# Tuning a minibinder against THEM4

The target is acyl-coenzyme A thioesterase THEM4.

Target sequence: MKTNCTHKQPNAGSCFVCGRDNPVGLRMQFYDDGKDTVCSDFTPDQRYQGYPEIVHGGILASILDEVVGRVAMIGDHHRFMMTVNLKVQYRLPVVVDTPLHAVGKVIRIKGRIGKAEGKIFLPDGSVACEAELTLADMPAAIATQSRIEALGWQVDPD

Starting binder sequence: SVAFLFRSDDPKDGDRALEVLAQDVKDGKITIDEAIAVIKSFNNITLKDLNDSELRFILRLLMQ

Here is the predicted structure of the unmutated complex.
């Protein structure tokens, strides 16, 4: 039995990373394991390069921010946490057209504060970059029902 | 008082301390640096791993 990331998470309409309707976005899809881990796969093409044929570090950081922040919504798709701190370590350059596997994993969530980590893997299993995040719950005054509806927050079919 | 809100082993007291202190800063009763100092002296299980910059951001977010 495969017990990895099989529970599909919602996408937004316009988010740079997951927005289904963002013409300049990554349009990534996310899955979790129902426990503590979020996964996503993405193959950046030349549109996402910084130096010729090398994926821009900011693209990798945005992927890490999203996949790690999404650990908060395992078991509750309406729990939104903001990134308070994002620390990225780049280890290996990523060549465009390389399939990447991104993983976010909870370290701990207690009260409204979370600590979580993430990694982006190359096809050979090596770590291209990794991150540690501090997360905090979005205040209720900001995460209103009307703003959630404007987000277009729904699980899209495969 | 704030003293009755500060059980170091209860995440709910950490959450409440943030809310109370953020409101006190918003009301001008204390400065944000004073709020941070109180939080650090409390040593709450949910807050003790946050640095000053992280605490400042969270307090400002709650003051919105």

Every structure and binding outcome here is predicted by computation, not measured.

## 1. F57H/I58L

Is F57H/I58L favourable or unfavourable for binding?

Prediction: Strongly unfavourable. In the binder's fourth helix, F57 rests on target V84, and I58 on target V84 and A136. The mutant cannot be placed reliably, so its contacts are unknown. A polar histidine and a differently branched leucine may fit this hydrophobic strand surface poorly. The starting sequence remains the working design.

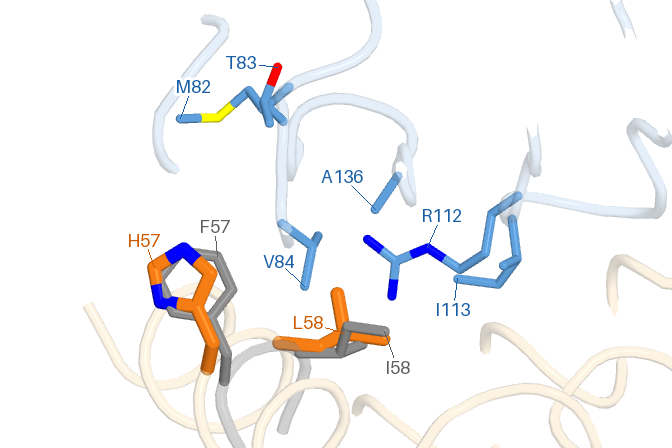
F57H/I58L near target V84 and A136, with old side chains in gray, new ones in orange and target residues in blue. Only one of the repeated predictions is pictured each time, with dashes for its possible hydrogen bonds; the description keeps to bonds found in a majority of the models.

## 2. E19D

Does E19D weaken binding?

Prediction: No, it strengthens it. Glutamate and aspartate at this second-helix position both form a salt bridge with R112, in a target loop. After the mutation, binder D15 also pairs with that arginine, and binder L62 settles against it. The shorter acid may hold the arginine where these other residues can reach it. E19D joins the working design.

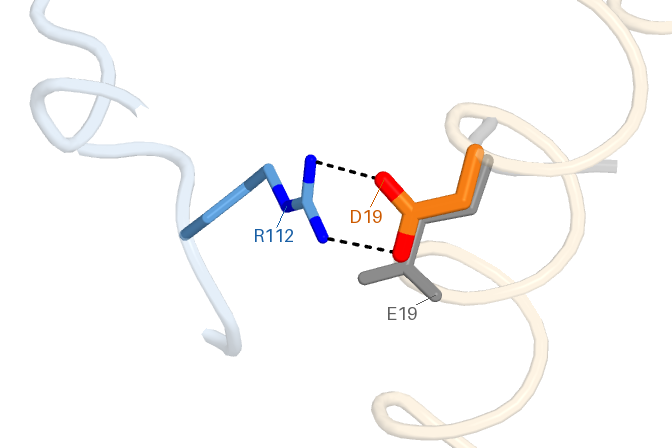
E19D beside target R112.

## 3. F4A/L61M

After F4A/L61M, does the binder hold the target more or less avidly?

Prediction: More avidly, it seems. Position 4, in the binder's first helix, has no lasting target contact before or after. In the fourth helix, M61 touches target M82 and P139, just as leucine does. Flexible methionine may fit between them more comfortably, but neither mutation can be credited separately. Both are carried forward.

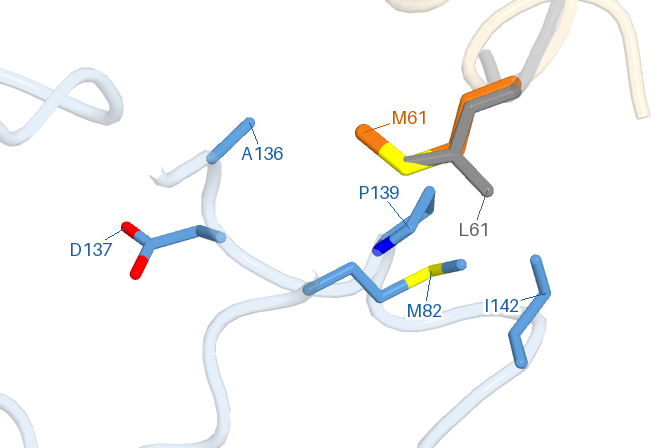
L61M with target M82 and P139.

## 4. T46V/L47T

Is T46V/L47T favourable for binding, or unfavourable?

Prediction: Strongly favourable. In a binder loop, T46 lies against target K110, whereas V46 meets target I113. Binder L47 only grazes that isoleucine, and T47 has no steady partner. Swapping threonine's hydroxyl for a methyl at position 46 plausibly suits the hydrophobic I113, although the mutations are only tested together.

Elsewhere, binder I58 trades target A136 for I113, and binder P11 leaves target K110. Binder D15 loses its salt bridge to target R112 but gains a hydrogen bond to it through its own backbone. Both mutations enter the working design.

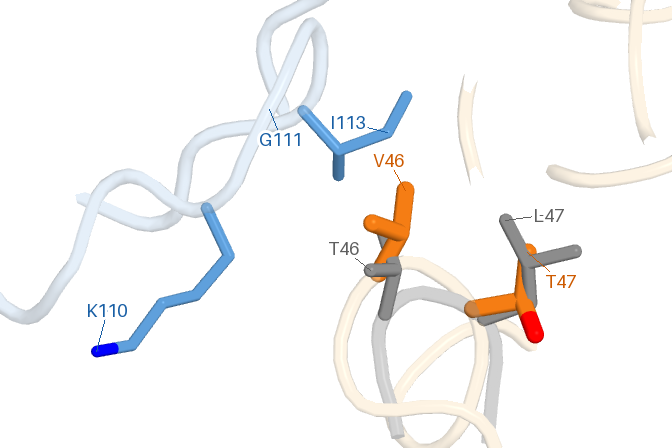
T46V/L47T near target K110, G111 and I113.

## 5. D15N/I58V

Does D15N/I58V weaken binding?

Prediction: Yes, it does. In the binder's second helix, N15 keeps aspartate's packing against target G111 and R112, along with the hydrogen bonds to R112. Binder V58 still touches target V84 and I113. With the same partners in place, the contacts do not explain the drop, though lost charge or reduced hydrophobic bulk could contribute. Neither mutation is kept.

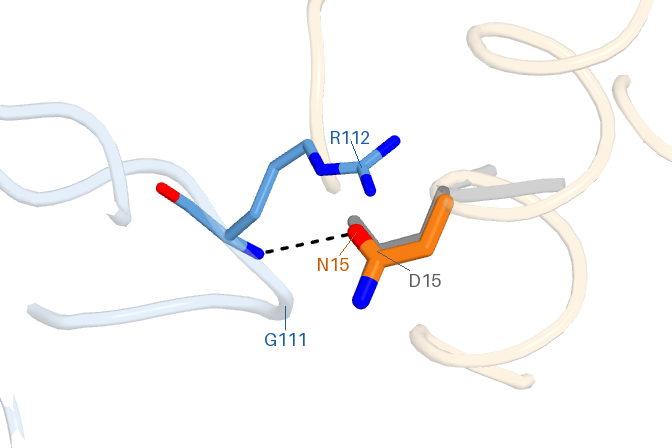
D15N beside target G111 and R112.

## 6. L18I/D19S

With L18I/D19S, is the target bound more or less avidly?

Prediction: Less avidly, it seems. Position 18, in the binder's second helix, only brushes target R112 as either leucine or isoleucine. Next door, S19 offers that arginine a hydrogen bond in place of D19's salt bridge, while binder F57 gains contact with target M82. Losing the charge pairing is a likely cost. The working design stays as it is.

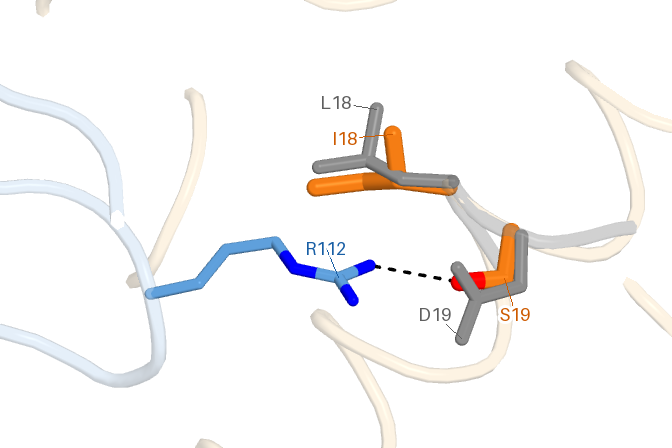
L18I/D19S next to target R112.

## 7. E54T/F57N

Is E54T/F57N a favourable or an unfavourable change for binding?

Prediction: Very unfavourable. From the binder's fourth helix, E54 lies across target V84, N85 and T134, hydrogen bonds to N85 and T134, and forms a salt bridge with target K115. T54 retains only packing against T134, probably because it lacks both reach and charge.

Binder N57 stays on target V84 and adds a hydrogen bond to its backbone, but gives up the aromatic ring. Binder L50 also loses target I113. The candidate is set aside.

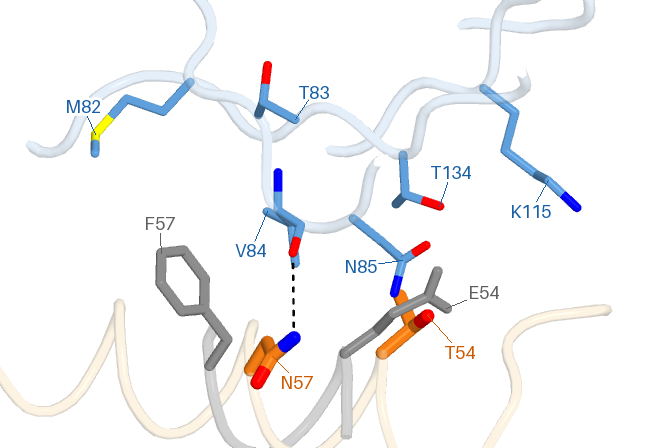
E54T/F57N with target V84, N85, K115 and T134.

## 8. D15V/M61T

Is binding weakened by D15V/M61T?

Prediction: Yes, greatly. No dependable bound arrangement emerges, so only the old contacts offer clues. Valine cannot reproduce the hydrogen bond from binder D15's side chain to the backbone of target R112. Threonine is shorter and more polar than the methionine that touches target M82 and P139. Either change could be responsible, and both are dropped.

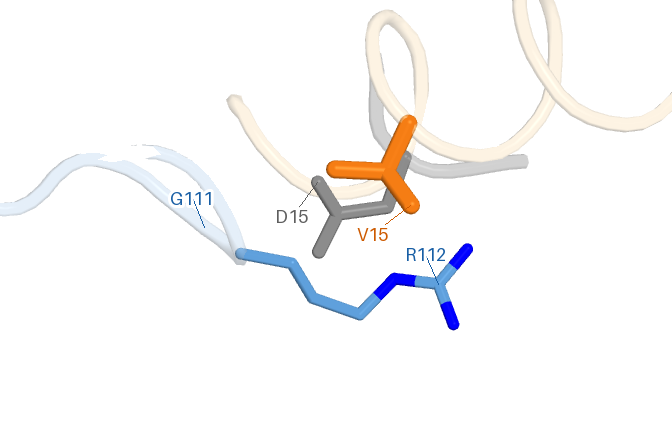
D15V near target G111 and R112.

## 9. I39L

After I39L, does the binder engage the target more or less avidly?

Prediction: Less avidly, apparently. Neither residue at this third-helix position makes steady contact with the target. Binder D15 does exchange its backbone hydrogen bond to target R112 for a salt bridge, which hints at an indirect effect through the binder's own packing. The contacts leave the cause unclear, and I39 stays.

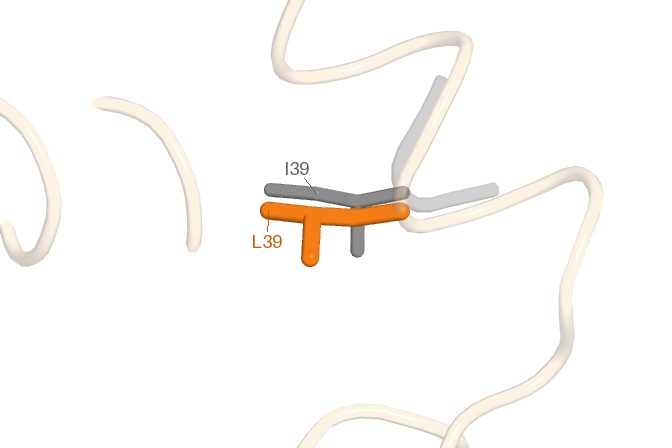
I39L, with no target residue close enough to be drawn.

## 10. D49W

Is D49W favourable or unfavourable for binding?

Prediction: Unfavourable. D49, in a binder loop, both lies against target R108 and forms a salt bridge with it. Tryptophan keeps the packing but cannot pair charges with this strand arginine. The larger surface appears to be an inadequate substitute for the acid, so the working design keeps D49.

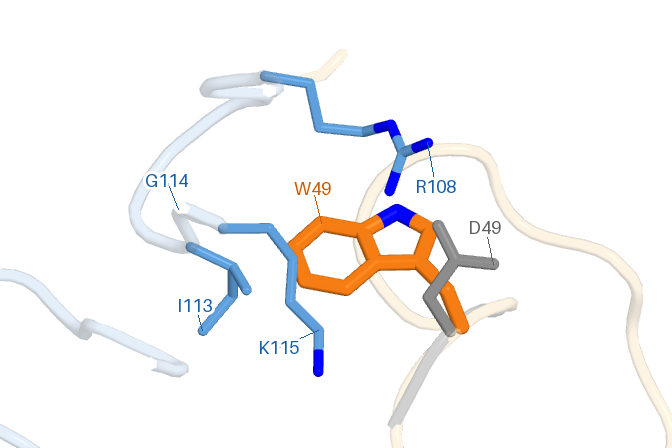
D49W with target R108, I113 and K115.

## 11. D15Q/D19L

Does D15Q/D19L make binding weaker?

Prediction: Yes, much weaker. In the working design, D15 nestles against target G111 and R112 with hydrogen bonds to the latter, while D19 pairs with that arginine's charge. This candidate neutralizes both acids, plausibly undermining its hold on the target loop. Its placement is too uncertain to assign new contacts, and it is not kept.

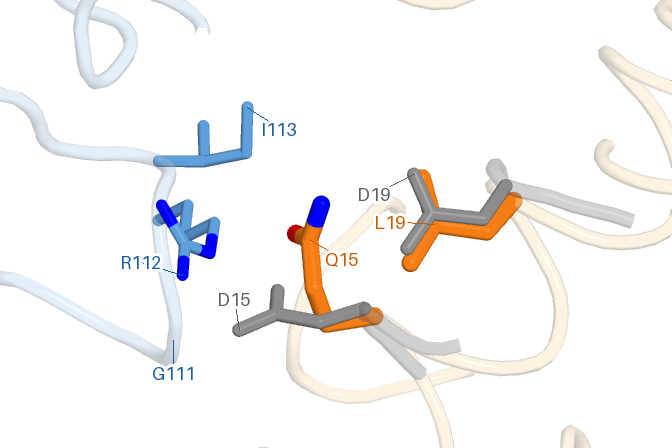
D15Q/D19L near target G111, R112 and I113.

## 12. L50N/I58L

After L50N/I58L, is binding more or less avid?

Prediction: Far less avid, it seems. Binder loop position 50 still touches target I113, but now presents a polar amide to a hydrophobic side chain. Binder L58 also keeps target I113 while losing isoleucine's contact with V84. Both changes may erode the hydrophobic fit, and their effects cannot be separated here. Neither goes forward.

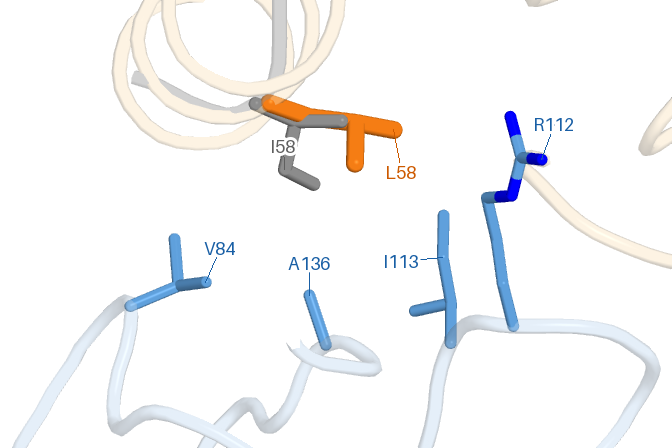
I58L among target V84, I113 and A136.

## 13. L18I/L62H

Does L18I/L62H favour or disfavour binding?

Prediction: It disfavours binding. Binder position 18 again only skims target R112. In the fourth helix, H62 preserves leucine's packing against that arginine, adds a hydrogen bond to it and reaches target P139. Binder D15 gains a salt bridge to R112, and binder M61 touches target A136.

These gains do not account for the decline, though partly burying a polar histidine might carry a cost. The working design is unchanged.

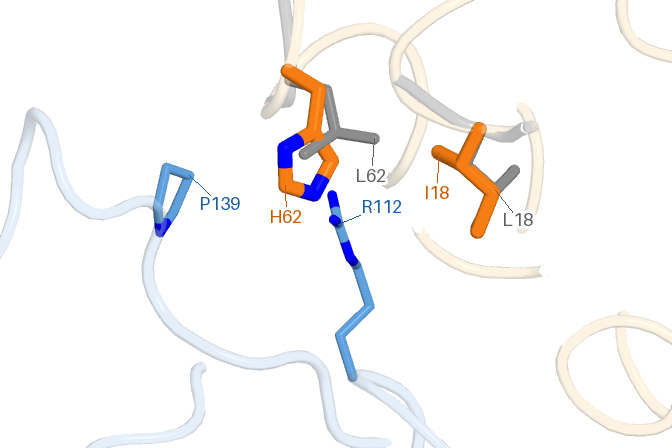
L18I/L62H with target R112 and P139.

## 14. D49Y/I58Y

Does D49Y/I58Y weaken binding?

Prediction: Yes, by a wide margin. Binder Y49 spreads over target R108, K110 and I113 and makes a backbone hydrogen bond to K115, but the salt bridge to R108 is gone. Binder Y58 keeps target I113, exchanges V84 for A136 and hydrogen bonds to the backbone of D137.

Elsewhere on the binder, D15 gains a salt bridge to target R112, F57 reaches target M82 and L62 reaches target P139. However, D15 loses target G111, V46 loses target I113, and E54 loses its salt bridge to target K115. The bulky rings seem to make new contacts at the expense of more useful ones. Both are discarded.

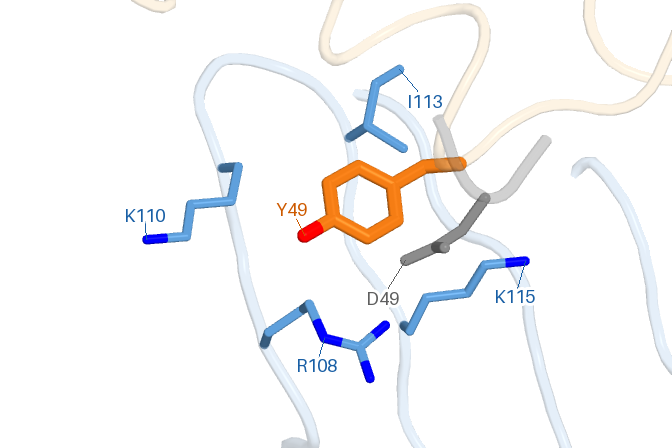
D49Y with target R108, K110, I113 and K115.

## 15. V46A/Q64R

With V46A/Q64R, does the binder hold on more or less avidly?

Prediction: Much less avidly, it appears. Binder V46 sits against target I113, whereas alanine only just reaches target K110 and I113. Position 64, at the binder's C terminus, has no stable target contact in either form. Binder D15 gains a salt bridge to target R112. Lost packing at position 46 is the simplest explanation, although the added positive charge could also matter. Neither mutation is retained.

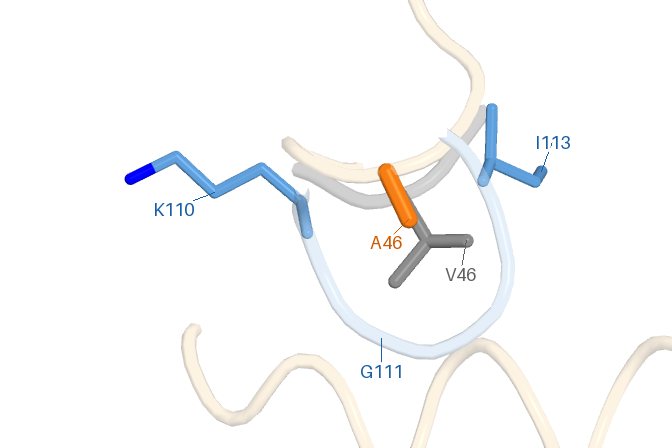
V46A near target K110, G111 and I113.

## 16. M61R/Q64Y

Is M61R/Q64Y favourable or unfavourable for binding?

Prediction: Strongly unfavourable. Binder R61 keeps methionine's contact with target M82 but loses P139, and binder position 64 still finds no steady partner. Binder D15 swaps its backbone hydrogen bond to target R112 for a salt bridge. Arginine's charge probably suits the nonpolar patch poorly, though Q64Y may contribute. The working design stands.

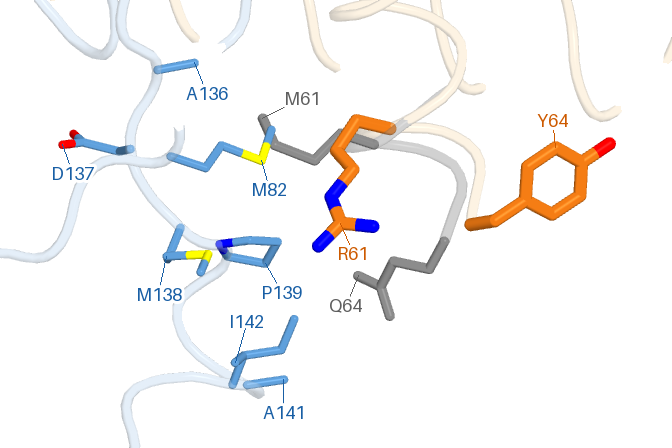
M61R/Q64Y with target M82, A136 and P139.

## 17. D15W

Does D15W weaken binding?

Prediction: Yes, severely. Binder D15 fits closely against target G111 and R112, hydrogen bonding to the arginine's backbone. With tryptophan there, the complex has no trustworthy geometry. The large ring probably crowds the target loop, and it cannot accept hydrogen bonds as a carboxylate does. D15 stays.

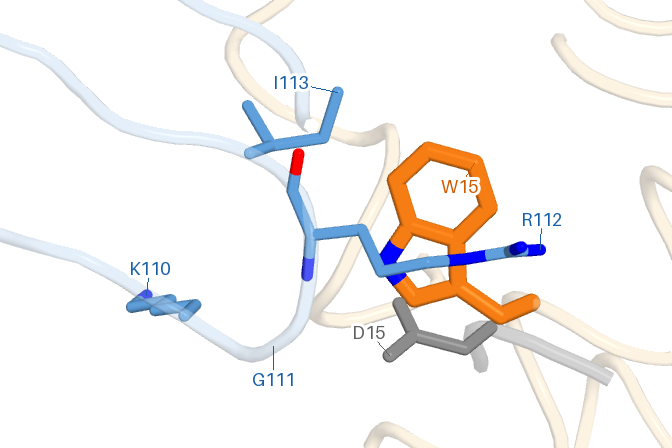
D15W beside target K110, G111, R112 and I113.

## 18. D19E/E54Q

After D19E/E54Q, is the target held more or less avidly?

Prediction: Far less avidly, it seems. In the working design, D19 and E54 form salt bridges with target R112 and K115, respectively. The mutant cannot be positioned with confidence. D19E reverses the gainful substitution of candidate 2, while E54Q keeps glutamate's approximate shape but removes its charge. Both could plausibly hurt, and neither is adopted.

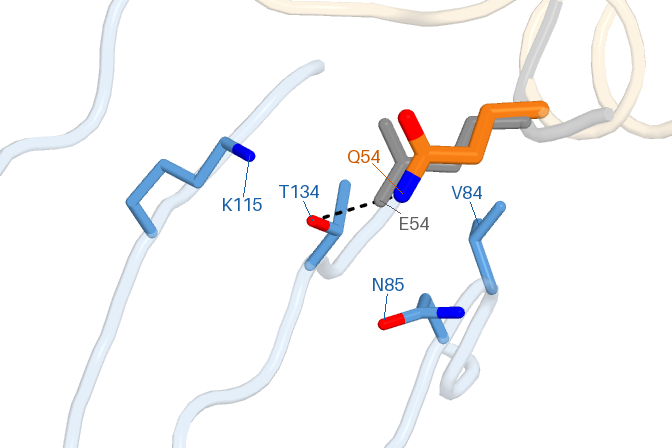
E54Q with target V84, N85, K115 and T134.

## 19. D19Y/D49K

Is D19Y/D49K favourable for binding, or unfavourable?

Prediction: Very unfavourable. Binder Y19 loses the salt bridge to target R112 and finds no lasting replacement. Binder K49 still touches target R108 and adds a backbone hydrogen bond to K115, but forfeits aspartate's salt bridge. Binder K48 now sits near the like-charged R108, and binder D15 loses its backbone hydrogen bond to R112. A poorer charge match with this basic surface is the likely problem, and the candidate is dropped.

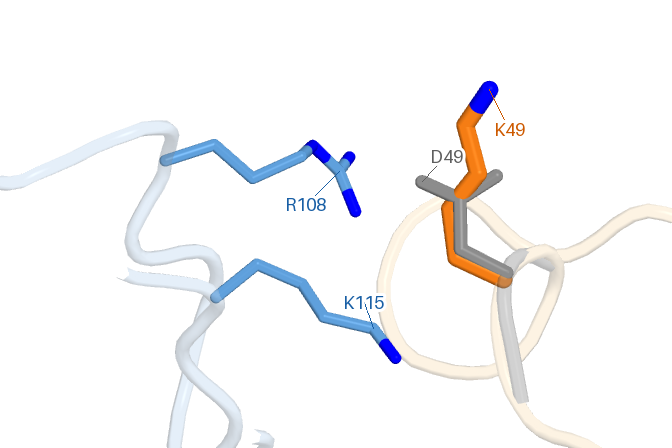
D49K near target R108 and K115.

## What THEM4 wants from a binder

The best design overall is candidate 4, which carries F4A/E19D/T46V/L47T/L61M. It is predicted to bind far better than the starting sequence, and its interface is modelled with confidence.

Final binder sequence: SVAALFRSDDPKDGDRALDVLAQDVKDGKITIDEAIAVIKSFNNIVTKDLNDSELRFILRMLMQ

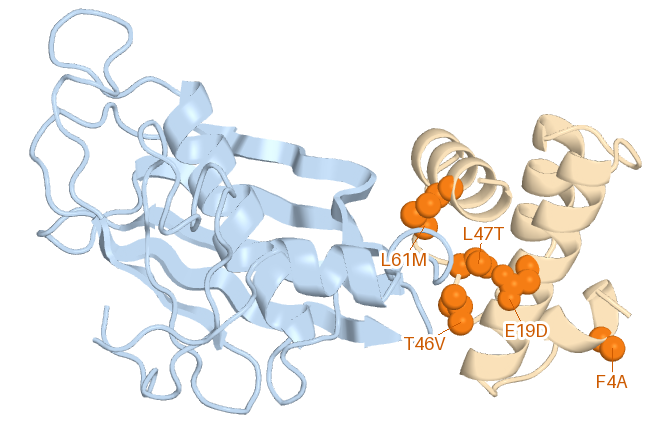
The final complex, with the target in pale blue, the binder in pale orange and side chains that differ from the start as orange spheres.

The predictions favour acids facing the target's basic residues: binder D19 with target R112, binder D49 with target R108, and binder E54 with target K115, where it also hydrogen bonds to target N85 and T134. Aspartate does better than glutamate at position 19. Binder position 15 also appears to suit a compact aspartate that hydrogen bonds to the target loop. Its salt bridge comes and goes, and does not by itself signal a better design.

They also favour well-fitted hydrophobic side chains over the target's strands. Binder V46, L50 and I58 gather around target I113, binder F57 and I58 cover target V84, and binder M61 meets target M82 and P139. Binder I45 and L62 add packing against target K110 and R112, respectively. Much of the evidence comes from paired mutations, so the overall pattern is firmer than most individual assignments.

The predictions argue against neutralizing or reversing the acids, shrinking the hydrophobic residues or making them polar, and putting large aromatic rings at binder positions 15, 49 or 58. Extra contacts alone do not ensure better predicted binding, and even a conservative change away from the interface, such as I39L, can carry a cost.